# Nanobody replacements against a Leptospira PilZ domain protein

The target was a PilZ domain-containing protein from Leptospira, possibly a single domain of it, and the binder was a 113-residue nanobody.

Target sequence: MMTQSPIHILPRKRTRFRATVVSILSHKNPEQSRILLQDICLLISGKSIIQSQLFYLSRKFSSMNLKSGDEVEFDARIKPDRKGLSSNSIRLNYPTKIFRYSPGKERLLF

Starting nanobody: QVQLQESGGGLVQPGGSLRLSCAASGTTEILPYIGWYRQAPGKERELVASIVINGRTNYAESVEGRFTISRDNVKNTLYLQMNSLKPEDTAMYYCRDEFDDSWGQGTQVTVSS

In silico complex, binder last:
Amino acid sequence: MMTQSPIHILPRKRTRFRATVVSILSHKNPEQSRILLQDICLLISGKSIIQSQLFYLSRKFSSMNLKSGDEVEFDARIKPDRKGLSSNSIRLNYPTKIFRYSPGKERLLF
Amino acid sequence: QVQLQESGGGLVQPGGSLRLSCAASGTTEILPYIGWYRQAPGKERELVASIVINGRTNYAESVEGRFTISRDNVKNTLYLQMNSLKPEDTAMYYCRDEFDDSWGQGTQVTVSS
Repeated sequence: MMTQSPIHILPRKRTRFRATVVSILSHKNPEQSRILLQDICLLISGKSIIQSQLFYLSRKFSSMNLKSGDEVEFDARIKPDRKGLSSNSIRLNYPTKIFRYSPGKERLLF
Repeated sequence: QVQLQESGGGLVQPGGSLRLSCAASGTTEILPYIGWYRQAPGKERELVASIVINGRTNYAESVEGRFTISRDNVKNTLYLQMNSLKPEDTAMYYCRDEFDDSWGQGTQVTVSS
């Protein structure tokens, strides 16, 4: 079961997250291609806030040759998810400063 | 436009099994990310299981080990095999195309003696 904290107790400013890549989901129109991330956590606390979310496959994501199982860090803003299952549903908007790493290695700059 | 139609629901005794189907029409492409959700009376709709085109699956903790999601890419059909059913599995079950945010109409599963 997906567990989400109420939006009023989560950071309102852009903050940093970690997530695991599930898959690149290609579309014949590249502007509609997506990347599925899971286990989205606040980087500092490790608190899981979103089980999974589709993001558009921006140029920064696509240039990294991401594969299933890769871990990424990124900045984003928490917003209400109007398409979510409940009124308390959240999503992350505007991922930036995306960085790929493997557990046990230093961060890779991209 | 993708259209989803669930089937296979019904009344079953505790410990029984059901297999739900979700047929996708309106496209010839394999749906890249699709899943099963359920909603019991008075509760929010919740994810049960999902499957990505690369074969990865995800299950709600309450159903892991009892339910199995699968797909037939030739028929463009999603399945949910539900074993060891419990009264708490009683709900309307929906399939959802996660990529396009499309929902089926649902099929009722009732687990009762």

The target site combined strands bearing Val22, Leu25, Arg34, Leu36 and Leu54 with loops around His27 and Lys83 to Ser86. Numbering ran sequentially along each chain, with no antibody scheme, and all replacements were in the nanobody. Structures and effects on binding were computed, and none was tested experimentally.

## Y33F, I53V and F99Y

Tyr33 (CDR1) rested on target Leu36 and Leu54, Ile53 (CDR2) grazed Leu25, and Phe99 (CDR3) lay against Leu25, His27 and Arg34. Per the model, these replacements probably impaired recognition severely. No reliable complex emerged, leaving the cause unclear.

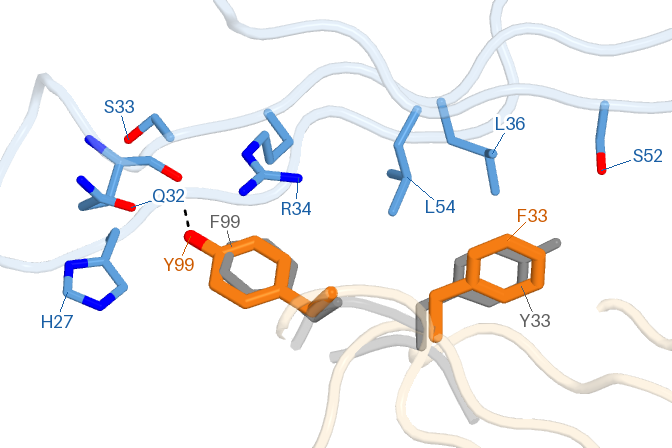
F99Y and Y33F near target His27, Arg34, Leu36 and Leu54, with old side chains gray, new ones orange and target residues blue. Throughout, dashed lines are the polar contacts of just the one model drawn; the description keeps to bonds found in a majority of the models.

## D101T

Asp101 (CDR3) formed a salt bridge with target Lys83. Once D101T was made, the binder was predicted to grip far more loosely than the starting design. Its position became uncertain, plausibly because neutral threonine could not supply the charge pairing.

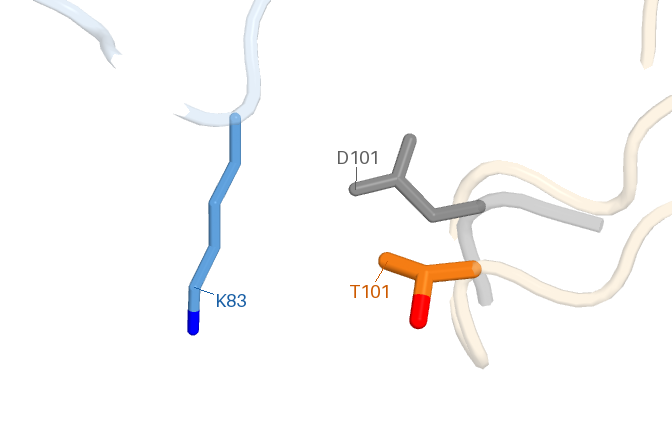
D101T beside target Lys83.

## R56S

Arg56 (CDR2) leaned on target Val22. In silico, R56S raised affinity, making this mutant the best design so far. Ser56 only brushed Val22, while binder Asn58 gained a hydrogen bond to target Gln51. Removing a long cationic side chain may have let CDR2 settle against this lysine- and arginine-rich protein.

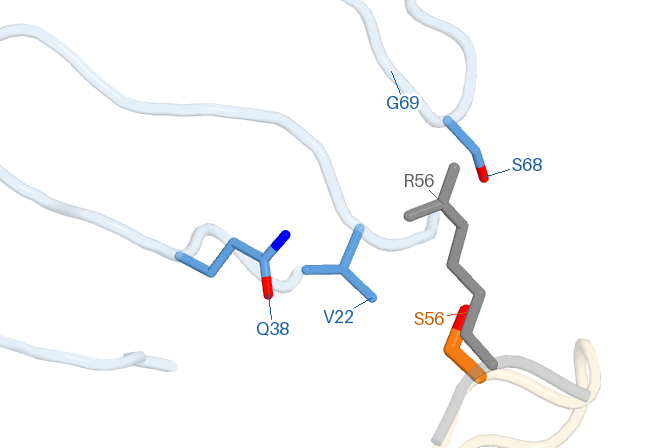
R56S near target Val22, Gln38 and Ser68.

## Y33E, I34A and V52I

Tyr33 covered target Leu36 and Leu54, Ile34 made no lasting contact, and Val52 skimmed Val22, Ser23, Leu25 and Leu36. The model suggested much poorer recognition than for the best design so far. The mutant had no dependable placement, perhaps because glutamate put a charge against leucines.

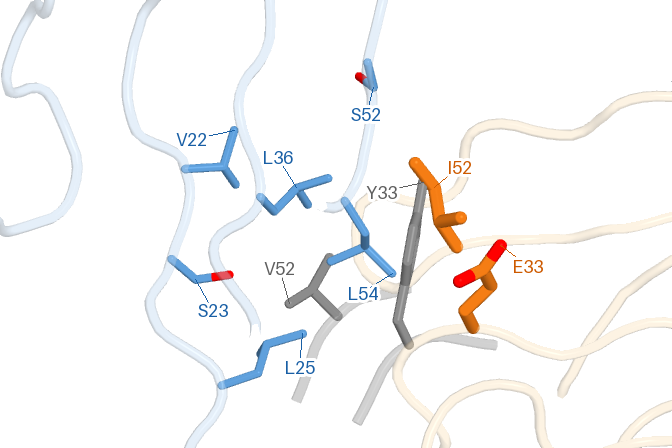
Y33E and V52I near target Val22, Leu36 and Leu54.

## P32L, Y33F and N58D

Pro32 sat on target Leu25, Tyr33 on Leu36 and Leu54, and Asn58 hydrogen-bonded to Gln51. With these replacements, the predicted grip was far looser. No convincing complex formed. Losing proline's rigidity or adding charge at 58 could have been responsible.

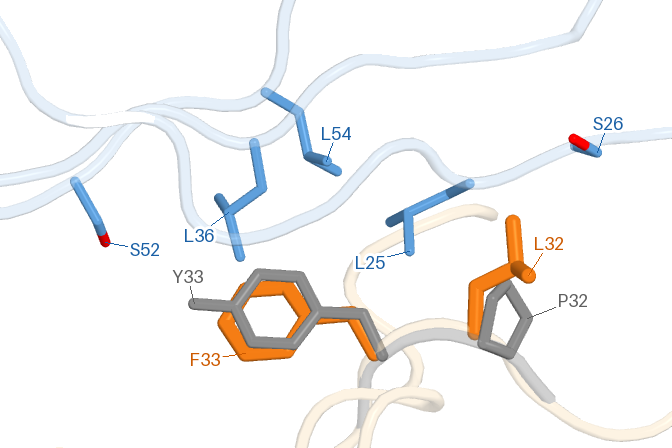
Y33F and P32L overlaid on the earlier pose, near target Leu25, Leu36 and Leu54.

## Y33I, R96H and F99L

Tyr33 and Phe99 covered the target's leucines, with Phe99 also meeting His27 and Arg34, while Arg96 grazed Lys83. Computed affinity fell sharply. The binding mode was unresolved, possibly because aliphatic side chains could not stand in for the flat rings.

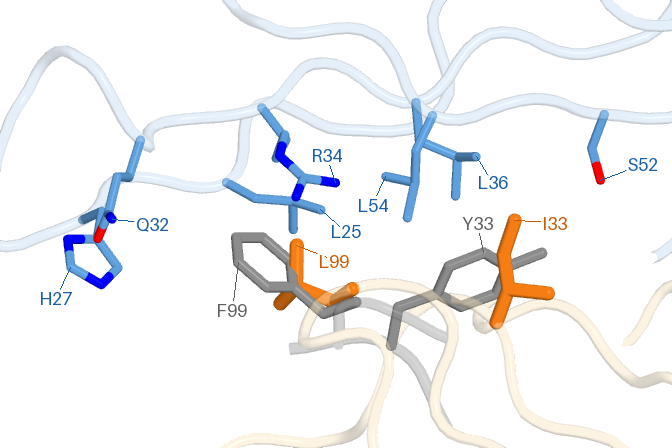
F99L and Y33I near target Leu25, Arg34, Leu36 and Leu54.

## P32L, V52P and S56D

Pro32 contacted target Leu25, while Val52 and Ser56 lightly touched the surface around Val22. Per the model, recognition probably suffered badly. The mutant could not be placed reliably, and moving proline's backbone constraint from CDR1 to CDR2 may have distorted both loops.

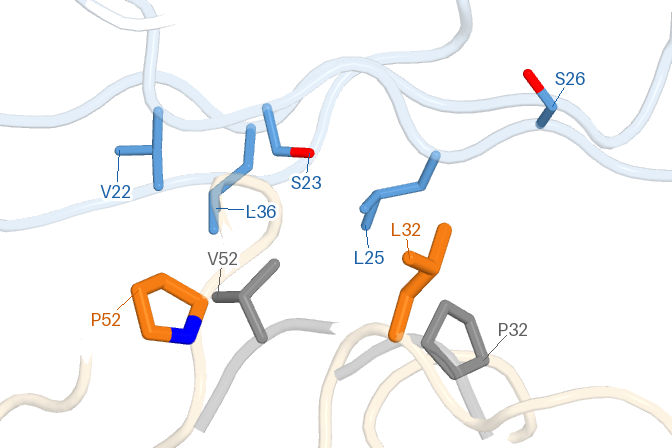
V52P and P32L overlaid on the earlier pose, near target Val22, Leu25 and Leu36.

## Y33V, V52Q and S56V

Tyr33 lay on target Leu36 and Leu54, with Val52 and Ser56 just reaching Val22. Once these were replaced, the binder was expected to hold far more loosely. No trustworthy pose appeared. A smaller residue at 33 and a polar one at 52 probably suited this hydrophobic patch poorly.

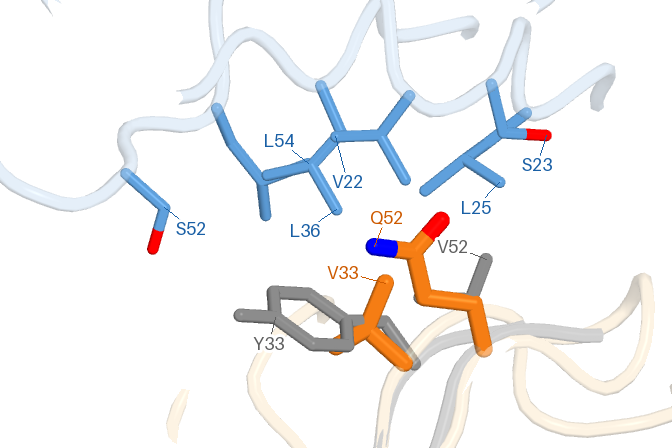
Y33V and V52Q overlaid on the earlier pose, near target Val22, Leu36 and Leu54.

## Y33F, I53V and F99M

Tyr33 met target Leu36 and Leu54, Ile53 brushed Leu25, and Phe99 spanned Leu25, His27 and Arg34. In silico, this mutant had lower affinity than the best design so far. The binder shifted: Phe33 added Leu25 and Arg96 hydrogen-bonded to the Gly84 backbone, but Val53 lost contact and Met99 missed His27. Framework contacts with target Leu85 and Ser86 also disappeared, so the losses may have outweighed the gains.

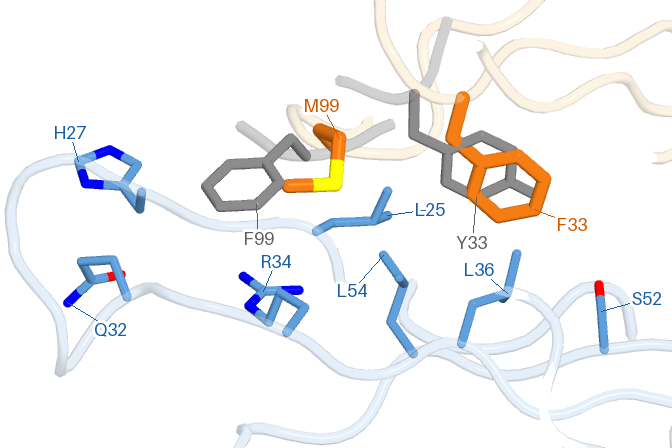
F99M and Y33F near target Leu25, His27, Arg34 and Leu36.

## E29T, V52L and F99L

Glu29 by now only grazed target Lys28, Val52 skimmed the Val22 patch, and Phe99 touched Leu25, His27 and Arg34. The model pointed to greatly impaired recognition. In a shifted pose, Thr29 lost contact and Leu52 nestled against Val22, Leu36, Gln38 and Ser52. Leu99 kept Arg34 and reached Leu54 but left Leu25 and His27, while binder Asn54 lost its hydrogen bonds. Those losses offered a likely explanation.

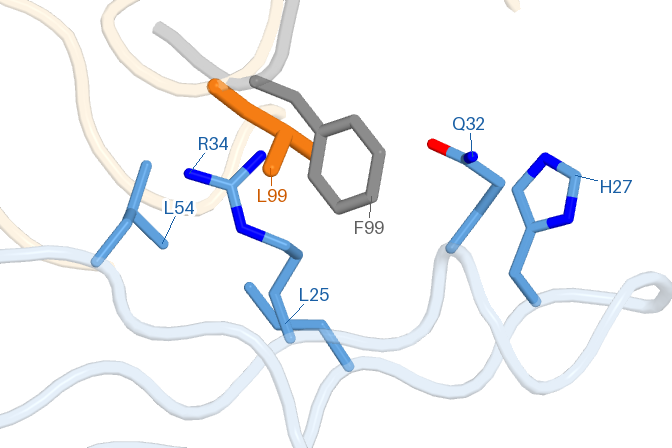
F99L near target Leu25, His27, Arg34 and Leu54.

## N54L

Binder Asn54 hydrogen-bonded to target Ser68 and the Val22 backbone. With N54L, the modeled grip was much weaker. No credible complex remained, probably because leucine, though similar in size, had no side-chain hydrogen-bonding groups.

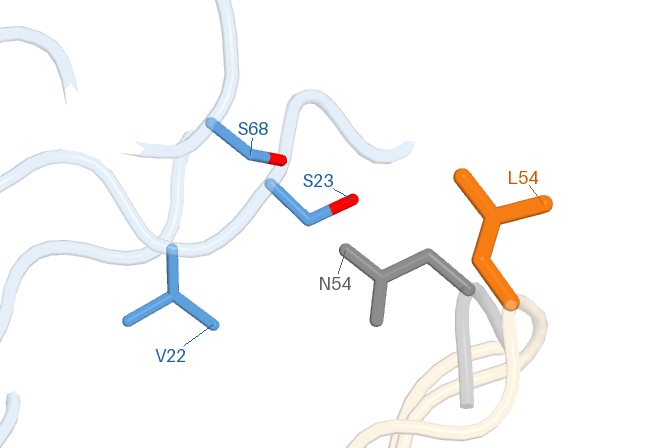
N54L overlaid on the earlier pose, near target Val22, Ser23 and Ser68.

## Y33F, V52I and E98F

Tyr33 rested on target Leu36 and Leu54, Val52 skimmed the Val22 patch, and Glu98 grazed Leu54. Computed affinity rose greatly, and this mutant became the best design so far.

The pose shifted. Phe33 added target Ser52 and Ser87, Ile52 fitted against Val22, Leu36 and Gln38, and Phe98 lay on Gly84. Binder Asn54 traded its bond to the Val22 backbone for one to Gln38, and framework contact moved from target Leu85 and Ser86 to Ser87. Fuller hydrophobic packing probably helped, but no replacement was isolated, and Y33F and V52I had both appeared in poorer mutants.

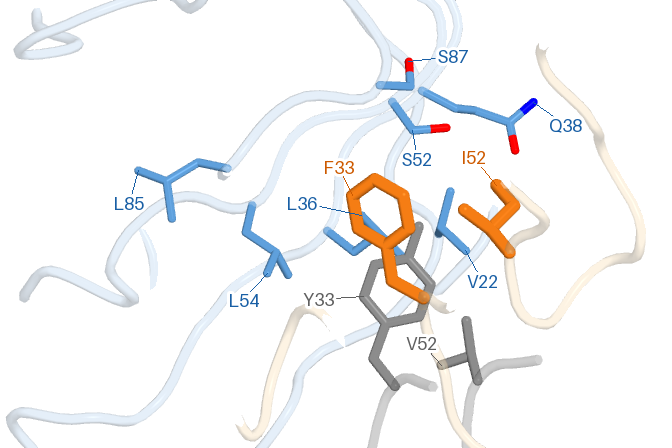
Y33F and V52I near target Val22, Leu36, Gln38, Leu54 and Ser87.

## S50T, R96G and F98L

Ser50 brushed target Ser87, while Arg96 and Phe98 lay on Gly84, the arginine also hydrogen-bonding to its backbone. Per the model, recognition was probably far poorer than for the best design so far. Thr50 and Leu98 kept their predecessors' contacts, but Gly96 made none, suggesting that the arginine had anchored this loop.

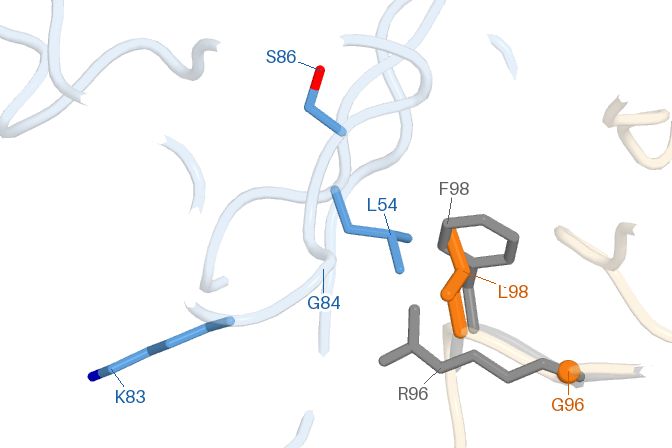
F98L and R96G near target Lys83, Gly84 and Ser86.

## I53L, N54Q and F99Y

Ile53 grazed target Val22, Asn54 bonded to Gln38, and Phe99 covered Leu25, His27 and Arg34. Once these were replaced, the predicted hold loosened greatly. Leu53 still grazed Val22, and Gln54 kept the hydrogen bond while adding Val22. However, Tyr99 lost His27 and Phe98 left Gly84, hinting that CDR3 fitted less well.

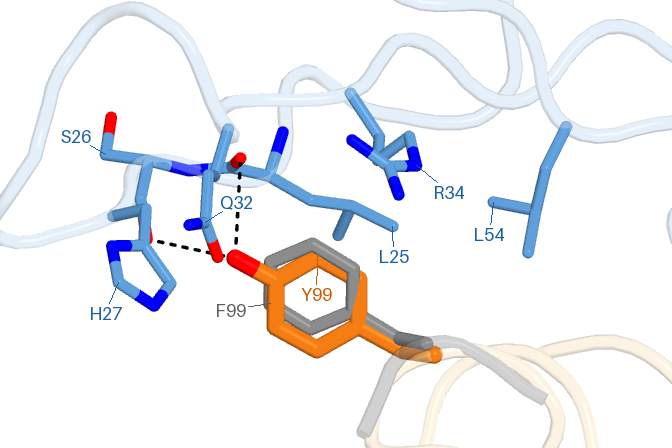
F99Y near target Leu25, His27 and Arg34.

## F33E, N54R and F99Y

Phe33 sat on target Leu36, Ser52, Leu54 and Ser87, Asn54 bonded to Gln38, and Phe99 spanned Leu25, His27 and Arg34. In silico, affinity dropped steeply. No reliable pose was found, and a charge facing the leucines was again one possible cause.

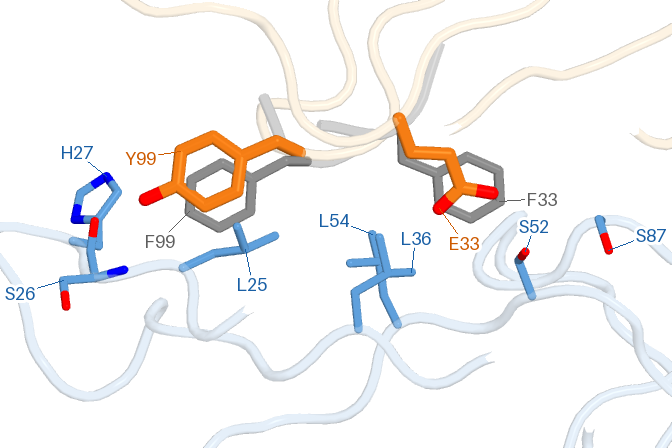
F99Y and F33E overlaid on the earlier pose, near target Leu25, His27, Leu36 and Leu54.

## S56W, R96I and F98L

Ser56 lightly touched target Gln38, while Arg96 and Phe98 held Gly84. The model indicated much weaker recognition. The complex was ill-defined, perhaps because tryptophan crowded CDR2 or isoleucine could not reproduce the arginine's hydrogen bond.

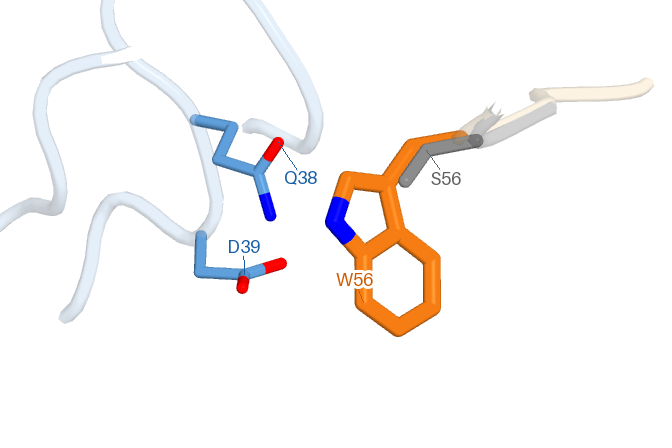
S56W overlaid on the earlier pose, near target Gln38 and Asp39.

## T28D, I34A and D100E

Thr28, Ile34 and Asp100 had no persistent target contacts. With these replacements, the binder was predicted to grip more tightly, and the mutant became the best design so far. Glu100 just reached target His27, while Asp28 and Ala34 stayed out of contact, so the contacts did little to explain the gain.

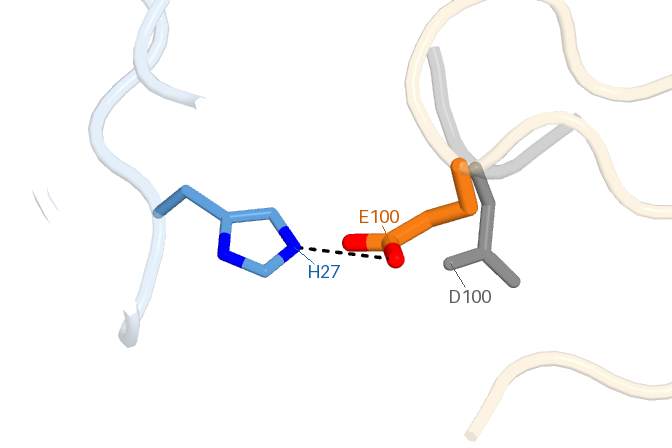
D100E beside target His27.

## The resulting design

The best design overall carried T28D, Y33F, I34A, V52I, R56S, E98F and D100E. It was predicted to bind far better than the start, with a confidently modeled interface.

Final nanobody: QVQLQESGGGLVQPGGSLRLSCAASGTDEILPFAGWYRQAPGKERELVASIIINGSTNYAESVEGRFTISRDNVKNTLYLQMNSLKPEDTAMYYCRDFFEDSWGQGTQVTVSS

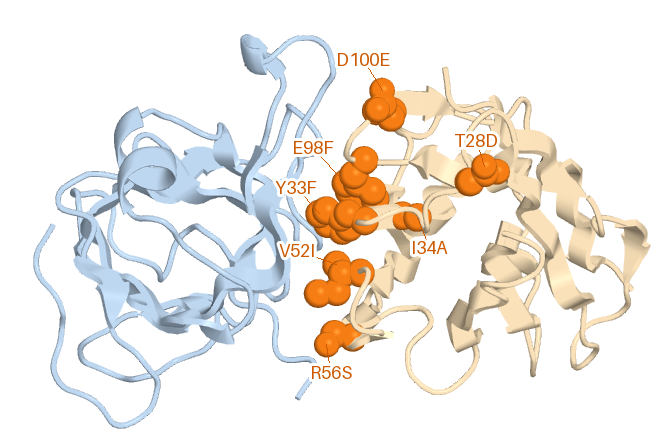
The final complex, with the target pale blue, the binder pale orange and side chains differing from the start as orange spheres.

## What the target wanted from a binder

The predictions favored hydrophobic cover for the target's strands: Pro32 on Leu25, Phe33 on Leu36 and Leu54, Ile52 on Val22 and Leu36, and Phe99 across Leu25, His27 and Arg34. Around this core they favored compact polar residues, with Asn54 and Ser56 bonding to target Gln38 and Asn58 to the Ser87 backbone. Arg96 and Phe98 held the target loop at Gly84, and framework Leu47 met Ser87.

The clearest changes to avoid, each modeled alone in earlier designs, were leucine at binder position 54, threonine for Asp101, and arginine rather than serine at 56. Mutants that lost the ring at 33 or replaced Pro32, Arg96 or Phe99 also always fared worse in the predictions, although those replacements were never tried singly.